# Side-chain changes in an antibody Fv against an Acinetobacter ENT domain-containing protein

The target was an ENT domain-containing protein from Acinetobacter, or possibly one domain of it: MNVQDSQAQYILNRFKNDTWQEKQAVVETLYILGHLTNAEHTKLTQESMHIKDQVCQQEEAELFGEVYA

The starting Fv, with heavy (HC) and light (LC) chains each numbered sequentially, was: VH: EVQLVESGGGLVQPGGSLRLSCAASGFTFSDFDMNWVRQAPGKGLEWVGEINRKSGGGTTHYAESVKGRFTISRDDSKNSLYLQMNSLKTEDTAVYYCAREDNPGERRLGEDPSMAPWGQGTTVTVSS VL: DIVMTQTPLSLSVTPGQPASISCKSSQSLLQYFGFYKLNWVLQKPGQSPQRLIYEASNRASGVPDRFSGSGSGTDFTLKISRVEAEDVGVYYCMQNNINITFGQGTKLEIK

Folding the sequences together gives this model.
Amino acid sequence: MNVQDSQAQYILNRFKNDTWQEKQAVVETLYILGHLTNAEHTKLTQESMHIKDQVCQQEEAELFGEVYA
Amino acid sequence: EVQLVESGGGLVQPGGSLRLSCAASGFTFSDFDMNWVRQAPGKGLEWVGEINRKSGGGTTHYAESVKGRFTISRDDSKNSLYLQMNSLKTEDTAVYYCAREDNPGERRLGEDPSMAPWGQGTTVTVSS
Amino acid sequence: DIVMTQTPLSLSVTPGQPASISCKSSQSLLQYFGFYKLNWVLQKPGQSPQRLIYEASNRASGVPDRFSGSGSGTDFTLKISRVEAEDVGVYYCMQNNINITFGQGTKLEIK
């Protein structure tokens, strides 16, 4: 959640309530543009995957989740 | 041409201190994360630690084997990376390399990604 | 820490023959846009390490096309289609997801 580049932090805050897919797309874009360190990219990606795992554990997610996709 | 040149190695007694330097040229040093990697005689490569670029806040990370004893710093105005080694042990005996970390963000300024250069190394010997 | 395990640790190859080196990580490596943060590094005798492959499969500039990398998740492979005398050295896989860790190295020799 906290990153050193202030513009990256501003953009990430704008997406704080979005789906894990939308957040990860932003994270990957900021990374290739040079606004995230490797450690920051790794931490943010792990946060997105944690959210993804929670969604997939719901009944609805099991029908359409990562386990069966 | 991208170049990294390490210096400051030598012979030191256990418990002693030594400061290594790495002089960088041919690229915008402040835009890159930098690493120290070491290689004990006859052994493989071992990561020592990193220091992030200026836009990454200059944060440092260390291998468990050196935490509390080694400190990485950088001086972007001098294109220089440093490794302060304190409380040296015989197992710290190695050739020490500085290396430029490569990732997609660091390539954005037209830097050649094939050039993830390593320096020539500087030898540290810790013995009685 | 992500542990990187290489096999074999030593390889003796007749010139002109293929070689293959396996690298396995203790946990799935993270990716961005389908690229893995996995590198292959060569240290020739008496020289500093040099990068061969980045993002699991991209050859660094100046690296001959007889070198190729592949893999995903936890399993990665470096292949040399036709080993030449100048390929002698120690090959390391290296991850840069969480701190840097290296495999143990694979020593390639000509026989």
């Amino acid at each position: 959640m906290n990153v050193q580049d202030s513009q990256a932090q501003y953009i990430l805050n704008r997406f704080k309530n979005d789906t894990w897919q939308e957040k990860q797309a932003v994270v990957e874009t900021l990374y290739i543009l040079g606004h995230l360190t490797n450690a920051e990219h790794t931490k943010l990606t792990q946060e997105s995957m944690h959210i993804k795992d929670q969604v997939c554990q719901q009944e609805e997610a099991e029908l359409f989740g990562e386990v069966y996709a | 041409e991208v170049q990294l040149v390490e210096s400051g190695g030598g012979l030191v007694q256990p418990g002693g201190s030594l400061r290594l330097s790495c002089a960088a040229s041919g690229f915008t040093f402040s835009d890159f994360d930098m690493n120290w990697v070491r290689q004990a005689p006859g052994k493989g490569l071992e990561w020592v630690g990193e220091i992030n670029r200026k836009s990454g806040g200059g944060t440092t990370h260390y291998a468990e084997s050196v935490k509390g004893r080694f400190t990485i710093s950088r001086d972007d105005s001098k294109n220089s990376l440093y490794l302060q080694m304190n409380s040296l042990k015989t197992e710290d005996t190695a050739v020490y390399y500085c290396a430029r970390e490569d990732n997609p963000g660091e390539r954005r300024l037209g830097e050649d990604p094939s050039m993830a250069p390593w320096g020539q190394g500087t030898t540290v010997t810790v013995s009685s | 820490d992500i542990v990187m395990t290489q096999t074999p640790l030593s390889l003796s190859v007749t010139p002109g023959q293929p070689a293959s080196i396996s690298c396995k990580s203790s946990q799935s490596l993270l990716q961005y846009f389908g690229f893995y943060k996995l590198n292959w590094v060569l240290q020739k005798p008496g020289q500093s390490p040099q990068r061969l492959i980045y993002e699991a499969s991209n050859r660094a500039s100046g690296v001959p096309d007889r070198f190729s990398g592949s893999g995903s998740g936890t399993d990665f492979t470096l292949k040399i289609s036709r080993v030449e005398a100048e390929d002698v050295g120690v090959y390391y896989c290296m991850q840069n997801n969480i701190n840097i860790t290296f495999g143990q190295g694979t020593k390639l020799e000509i026989k």

All structures and effects came from comparing computational predictions, and none was measured.

## Step 1: HC Gly56→Asp / Pro104→Asp / Arg108→Tyr

In CDR-H3, HC Pro104 packed against target Tyr31 and Ile32, while HC Arg108 grazed target Leu33 and Gly34. HC Gly56, in CDR-H2, lay just within reach of target Gln4 and Thr37.

Predicted binding was weaker, and the starting design remained the parent sequence. The variant could not be placed reliably. Putting a charge against a hydrophobic patch at HC 104 was one plausible cost.

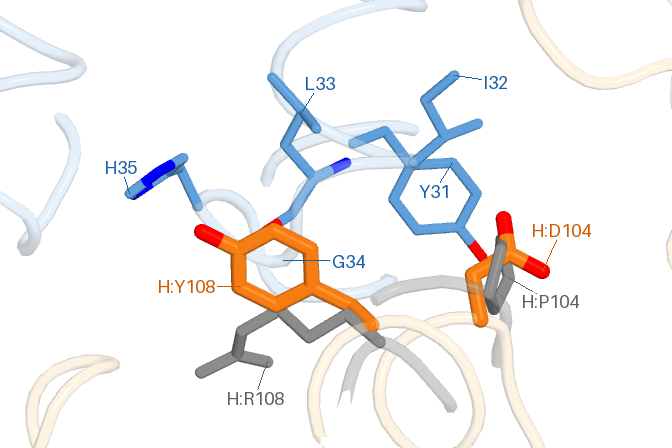
HC Pro104→Asp / Arg108→Tyr on the parent's pose near target Tyr31 to His35, with old side chains gray, new ones orange and target residues blue. These views use one predicted model apiece and draw its polar contacts as dashes; the text goes by what most predictions agree on, which may be fewer bonds.

## Step 2: HC Gly56→Thr

Lacking a side chain, HC Gly56 made only glancing contact with target Gln4 and Thr37.

With threonine there, the modelled interface improved, and the variant became the parent sequence. HC Thr56 rested against target His35 and Thr37, and HC Thr59 met target Gln4, although some packing around target Tyr31 and Ile32 was lost. The small, branched side chain probably filled space beside the target loop.

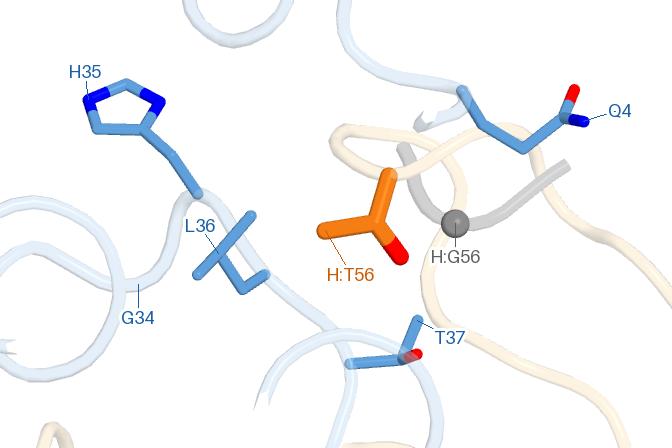
HC Gly56→Thr beside target Gln4, His35 and Thr37.

## Step 3: LC Tyr32→Glu / Asn97→Lys / Ile98→Glu

LC Tyr32, in CDR-L1, lay against target Gln24 and Glu28. In CDR-L3, the backbone of LC Asn97 hydrogen-bonded to target Thr42, and LC Ile98 covered target Thr42 and Lys43.

Predicted affinity fell sharply, and no dependable pose emerged. Glutamate at LC 32 may have repelled target Glu28, and charges around target Thr42 may have been costly to bury.

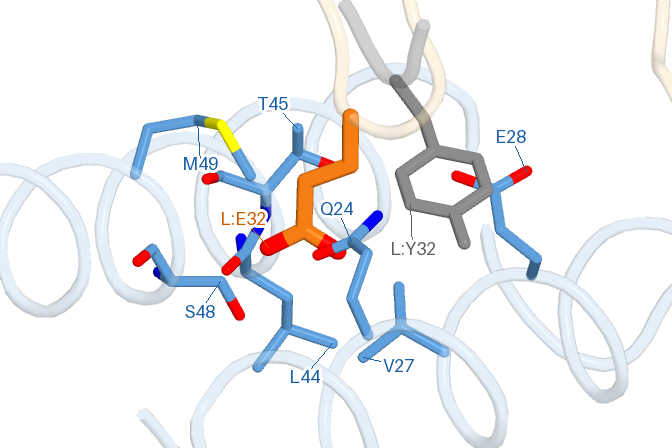
LC Tyr32→Glu on the parent's pose, near target Gln24, Glu28 and Thr45.

## Step 4: HC Arg53→Lys / HC Asn103→Gly / LC Asn97→His

HC Arg53, in CDR-H2, hydrogen-bonded to the backbone of target Gly34 and Leu36. HC Asn103 brushed target Tyr31 and Asn38, and LC Asn97 held target Thr42.

This variant was expected to be a much weaker binder, and its position was uncertain. Lysine keeps arginine's charge but lacks its broad array of hydrogen-bond donors, which may have mattered, though either other change could have been responsible.

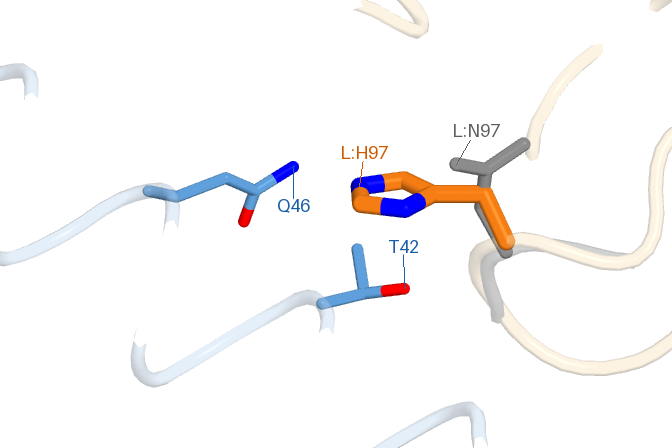
LC Asn97→His on the parent's pose, beside target Thr42 and Gln46.

## Step 5: HC Thr56→Arg / LC Ile98→Ala

HC Thr56 sat against target His35 and Thr37, and LC Ile98 against target Thr42 and Lys43.

The modelled interface deteriorated severely, leaving no trustworthy pose. Arginine may have been too large for the space by the loop, while alanine removed most of a hydrophobic side chain from the helix surface.

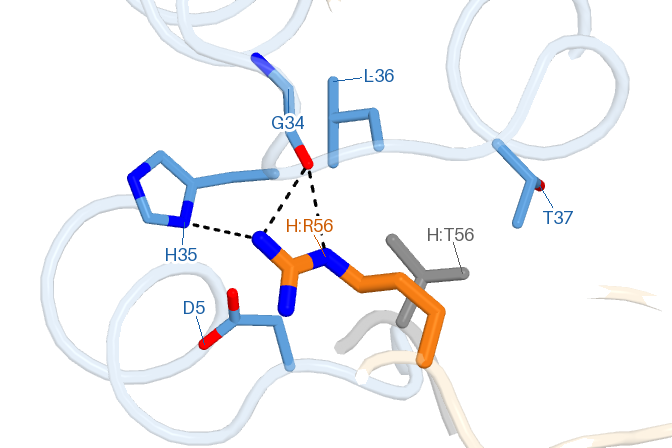
HC Thr56→Arg near target Asp5, His35 and Thr37.

## Step 6: LC Tyr32→Ser / Asn96→Tyr

LC Tyr32 packed against target Gln24 and Glu28, whereas LC Asn96 scarcely reached target Asn38.

The pair was predicted to improve binding and was carried forward. LC Ser32 hydrogen-bonded to target Gln24 and Glu28, polar partners well suited to a hydroxyl. LC Tyr96 remained marginal to the interface, and HC Thr56 lost its packing against target His35. The new bonds offered one explanation, but neither change was tested alone.

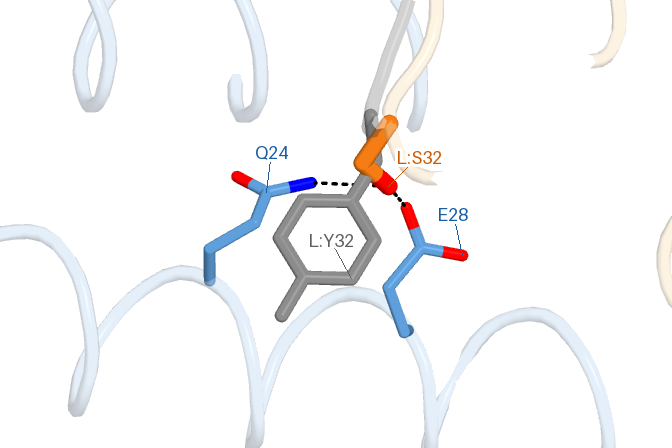
LC Tyr32→Ser with target Gln24 and Glu28.

## Step 7: HC Arg53→Phe / LC Gln27→His

HC Arg53 bonded to the target backbone at Gly34 and Leu36, while LC Gln27 only skimmed target Gln46.

Predicted binding was far weaker, with no reliable placement of the Fv. A phenyl ring cannot donate hydrogen bonds to backbone carbonyls, so losing the arginine was the likelier cause.

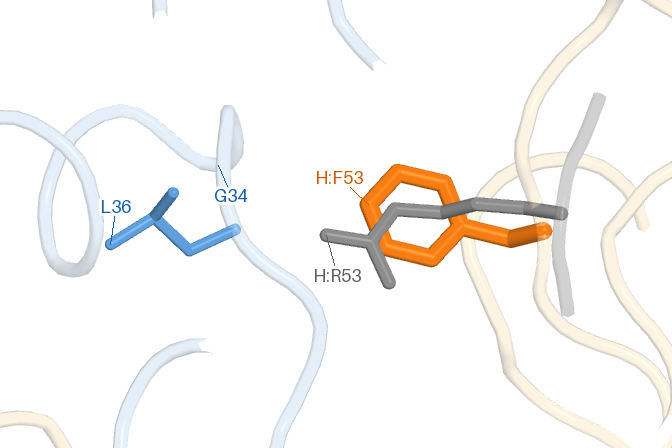
HC Arg53→Phe on the parent's pose, by target Gly34 and Leu36.

## Step 8: HC Gly105→Tyr / Leu109→Met

In CDR-H3, HC Gly105 lightly touched target Tyr31 and Ile32, and HC Leu109 had no consistent partner.

Predicted affinity was essentially unchanged, so the parent sequence stayed. HC Tyr105 lay against target Leu33 and Gly34, HC Asn103 gained packing against target Tyr31, and HC Met109 remained unengaged. The extra contact apparently brought little net benefit.

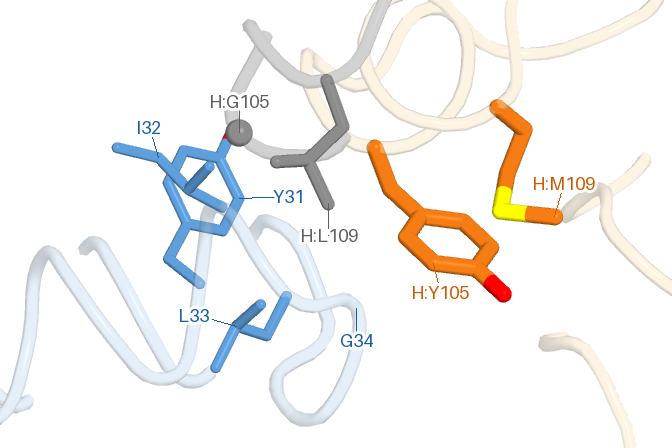
HC Gly105→Tyr / Leu109→Met near target Tyr31 to Gly34, with the parent laid onto the new pose.

## Step 9: LC Tyr96→Gly / Asn97→Pro

LC Tyr96 grazed target Asn38, and LC Asn97 met target Thr42 through packing and a backbone hydrogen bond.

These changes were predicted to impair binding greatly, and no convincing pose was found. Flexible glycine next to proline, which restricts the backbone and lacks an amide hydrogen, may have reshaped CDR-L3.

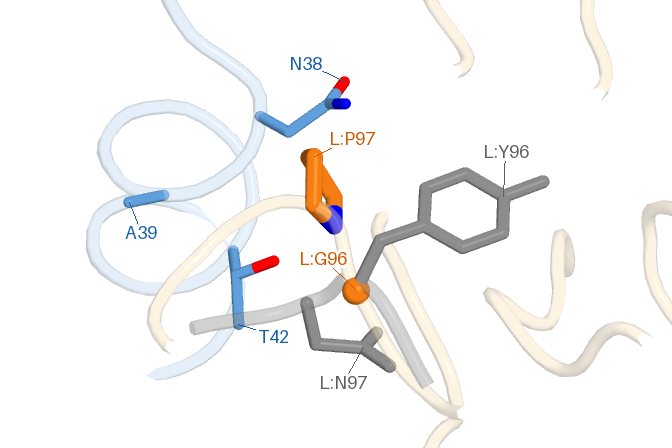
LC Tyr96→Gly / Asn97→Pro on the parent's pose, near target Asn38, Ala39 and Thr42.

## Step 10: HC Thr56→Ser / HC Gly57→Ala / LC Tyr96→Asn

HC Thr56 rested on target Thr37. HC Gly57 and LC Tyr96 made faint contact with target Gln4 and Asn38, respectively.

The result was expected to be a weaker binder. All three new residues touched the target only lightly, and HC Thr59 no longer packed against target Gln4. Losing threonine's methyl group was a reasonable explanation, consistent with step 2, although the other changes could have contributed.

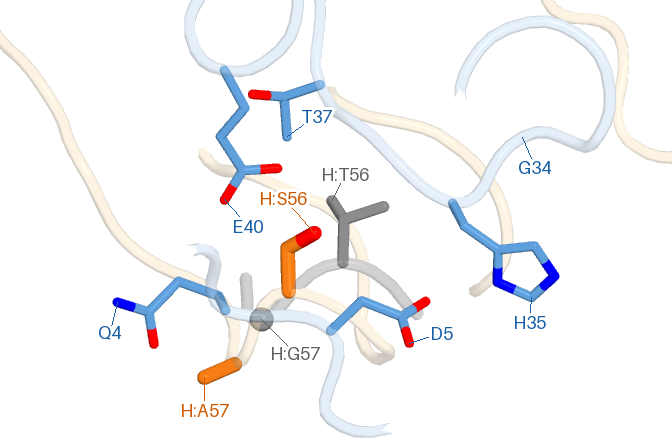
HC Thr56→Ser / Gly57→Ala near target Gln4, Asp5, Thr37 and Glu40.

## Step 11: HC Gly105→Ser / LC Leu30→Val / LC Ser32→Tyr

HC Gly105 brushed target Tyr31 and Ile32, and LC Leu30 just reached target Thr45. LC Ser32 hydrogen-bonded to target Gln24 and Glu28.

Predicted affinity rose, making this the parent sequence. LC Val30 settled against target Thr42 and Thr45, the restored LC Tyr32 leaned on target Tyr31, and HC Ser105 stayed peripheral. Closer packing along the helices may have outweighed the lost hydrogen bonds, though no single change could be credited. Serine at LC 32 was evidently dispensable.

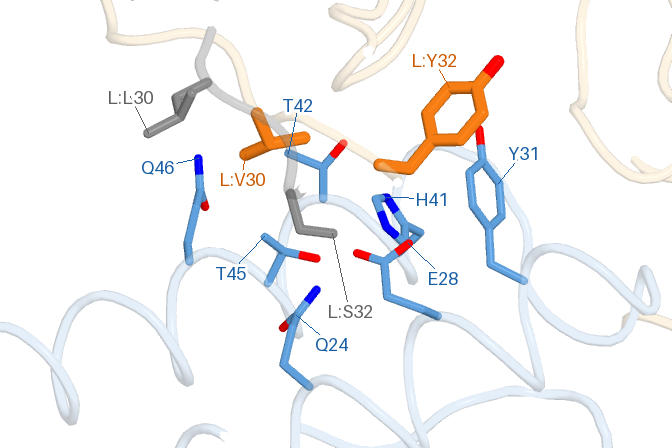
LC Leu30→Val / Ser32→Tyr with target Gln24, Glu28, Tyr31, Thr42 and Thr45.

## Step 12: HC Ser55→Ile / Asn103→Gly / Arg108→Leu

In this parent sequence, HC Asn103 hydrogen-bonded to target Asn38, and HC Arg108 to the backbone of target Leu33. HC Ser55 skimmed target Asp5.

Predicted binding held steady, and the changes were not kept. Both hydrogen bonds disappeared, while HC Ile55 packed against target His35 and HC Leu108 against target Ile32. Either the packing compensated or the bonds had contributed little.

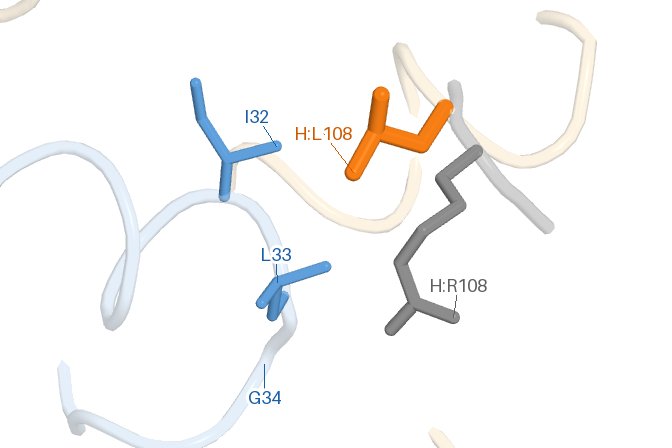
HC Arg108→Leu beside target Ile32, Leu33 and Gly34.

## Step 13: HC Asn103→Arg

HC Asn103, hydrogen-bonded to target Asn38, was next replaced alone.

The modelled interface neither improved nor deteriorated appreciably, and asparagine stayed. HC Arg103 gave up the bond and merely grazed target Leu33 and Gly34. The bond was probably expendable, perhaps because neighbouring CDR-H3 residues also engaged target Asn38.

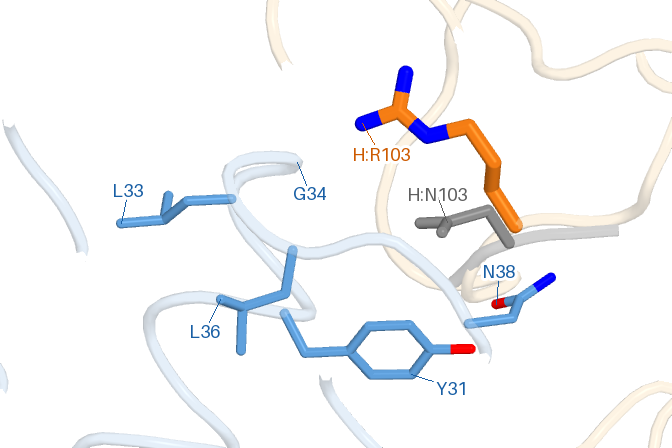
HC Asn103→Arg among target Tyr31, Leu33, Gly34 and Asn38.

## Step 14: LC Asn97→Thr

LC Asn97 lay against target Thr42 and bonded to it through its own backbone.

This single change was predicted to impair binding severely. Yet LC Thr97 kept both interactions and added a backbone-to-backbone hydrogen bond with target Ala39, so the contacts did not explain the result. Asparagine may have supported a loop conformation less accessible to other residues.

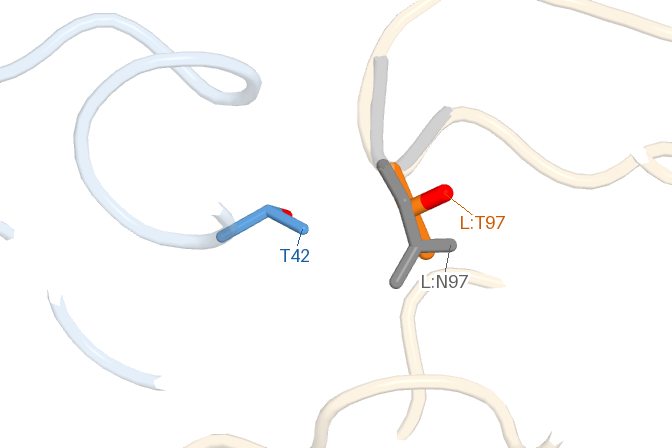
LC Asn97→Thr next to target Thr42.

## Step 15: LC Phe33→Tyr

LC Phe33, in CDR-L1, spanned target Glu28 and Ile32, one helical turn apart.

The variant was expected to be a comparable binder and was not adopted. LC Tyr33 covered the same residues, suggesting that the added hydroxyl neither clashed nor found a useful partner.

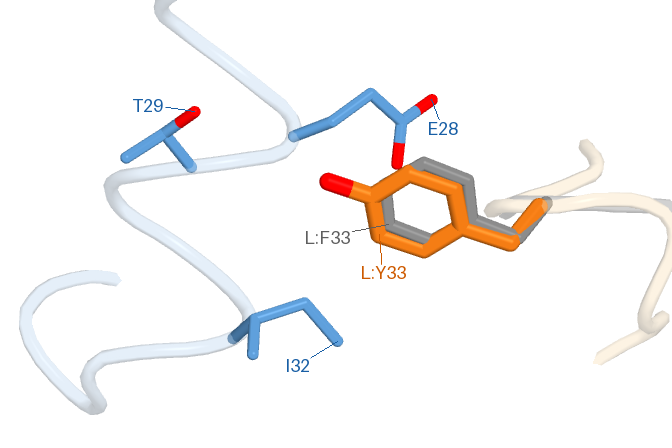
LC Phe33→Tyr with target Glu28, Thr29 and Ile32.

## Step 16: LC Phe33→Met

Here a flexible thioether replaced the LC Phe33 ring that lay on target Glu28 and Ile32.

Predicted affinity hardly moved, and phenylalanine was retained. LC Met33 packed against target Ile32 and its backbone bonded to target Glu28, while HC Pro104 lost its packing against target Ile32. Hydrophobic bulk seemed sufficient at LC 33, even without a ring.

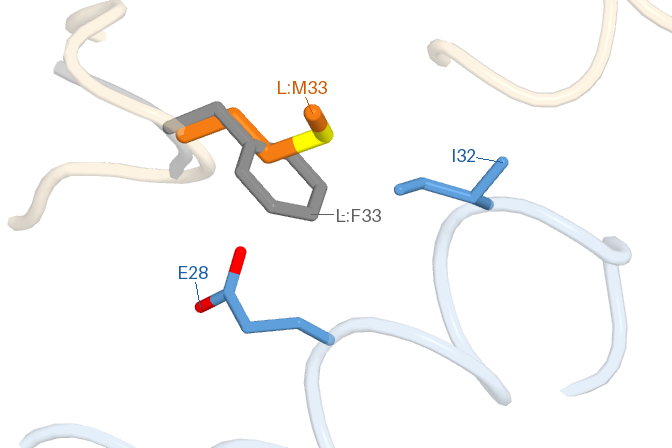
LC Phe33→Met beside target Glu28 and Ile32.

## Step 17: LC Asn97→His / Ile98→Leu

LC Asn97 held target Thr42, and LC Ile98 rested on target Thr42 and Lys43.

The modelled interface deteriorated markedly. Both replacements preserved those contacts, but LC Tyr32 shifted from target Tyr31 to target Trp20, Gln24 and Met49, and LC Phe33 stopped packing against target Ile32. The local contacts gave no explanation, though step 14 made losing the asparagine the main suspect.

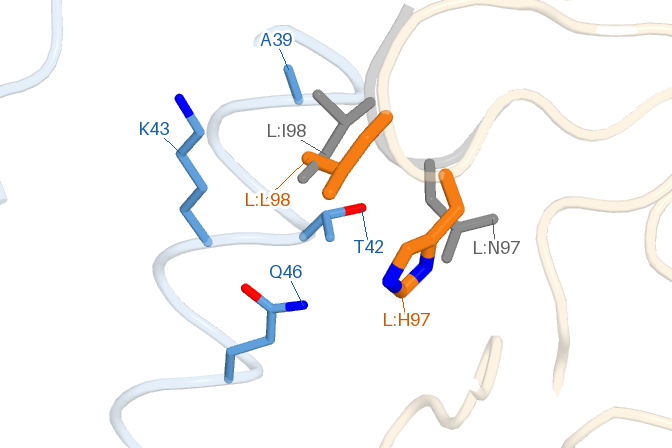
LC Asn97→His / Ile98→Leu near target Ala39, Thr42, Lys43 and Gln46.

## Step 18: HC Arg108→Lys

HC Arg108 donated a hydrogen bond to the backbone of target Leu33.

Predicted binding was about the same, and the parent sequence stood. HC Lys108 lost the bond and only brushed target Ile32. Together with step 12, this suggested that the bond mattered little.

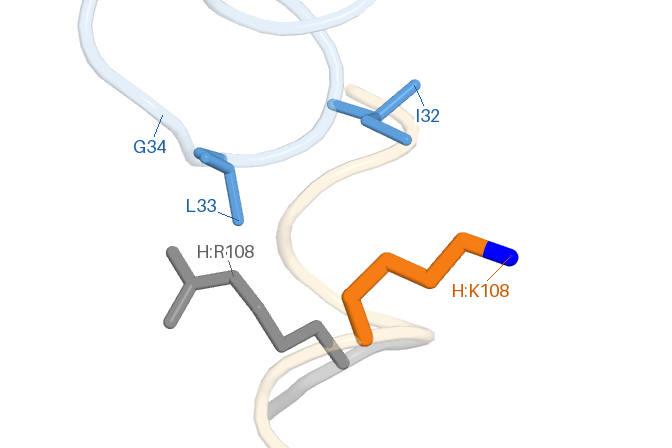
HC Arg108→Lys by target Ile32, Leu33 and Gly34.

## The resulting design

The best design came from step 11: VH: EVQLVESGGGLVQPGGSLRLSCAASGFTFSDFDMNWVRQAPGKGLEWVGEINRKSTGGTTHYAESVKGRFTISRDDSKNSLYLQMNSLKTEDTAVYYCAREDNPSERRLGEDPSMAPWGQGTTVTVSS VL: DIVMTQTPLSLSVTPGQPASISCKSSQSLVQYFGFYKLNWVLQKPGQSPQRLIYEASNRASGVPDRFSGSGSGTDFTLKISRVEAEDVGVYYCMQYNINITFGQGTKLEIK

It differed from the start by HC Gly56→Thr / HC Gly105→Ser / LC Leu30→Val / LC Asn96→Tyr. It was expected to be a much stronger binder, and its interface was modelled with moderate confidence.

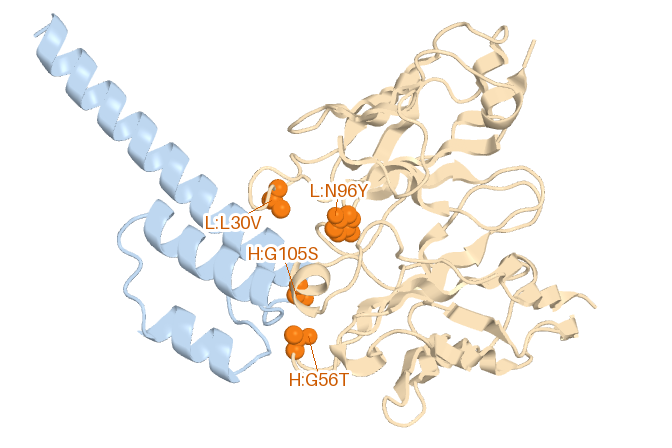
The final complex, with the target pale blue, the binder pale orange and side chains that differ from the start as orange spheres.

## What this target wants from a binder

Along the target helix bearing Thr42, the predictions favored asparagine at LC 97, with aliphatic packing from LC Val30 and Ile98. Every variant lacking that asparagine had far weaker predicted binding, even when its contacts survived. LC Lys37 hydrogen-bonded to target His41 and Thr42, and HC Glu101 to target Asn38, but neither was varied.

At the target loop from Gly34 to Thr37, the predictions favored a compact threonine at HC 56. They also appeared to favor HC Arg53 as a donor to the target backbone, although it was only replaced alongside other residues.

Target Tyr31 and Ile32 were covered by the largely hydrophobic HC Pro104, LC Tyr32 and LC Phe33, with tyrosine or methionine serving about equally at LC 33. HC 103, 105 and 108 tolerated varied side chains.

The predictions argued against replacing LC Asn97 and, less directly, against removing HC Arg53, shortening LC Ile98 or putting charges at HC 56, HC 104, LC 32 or LC 98.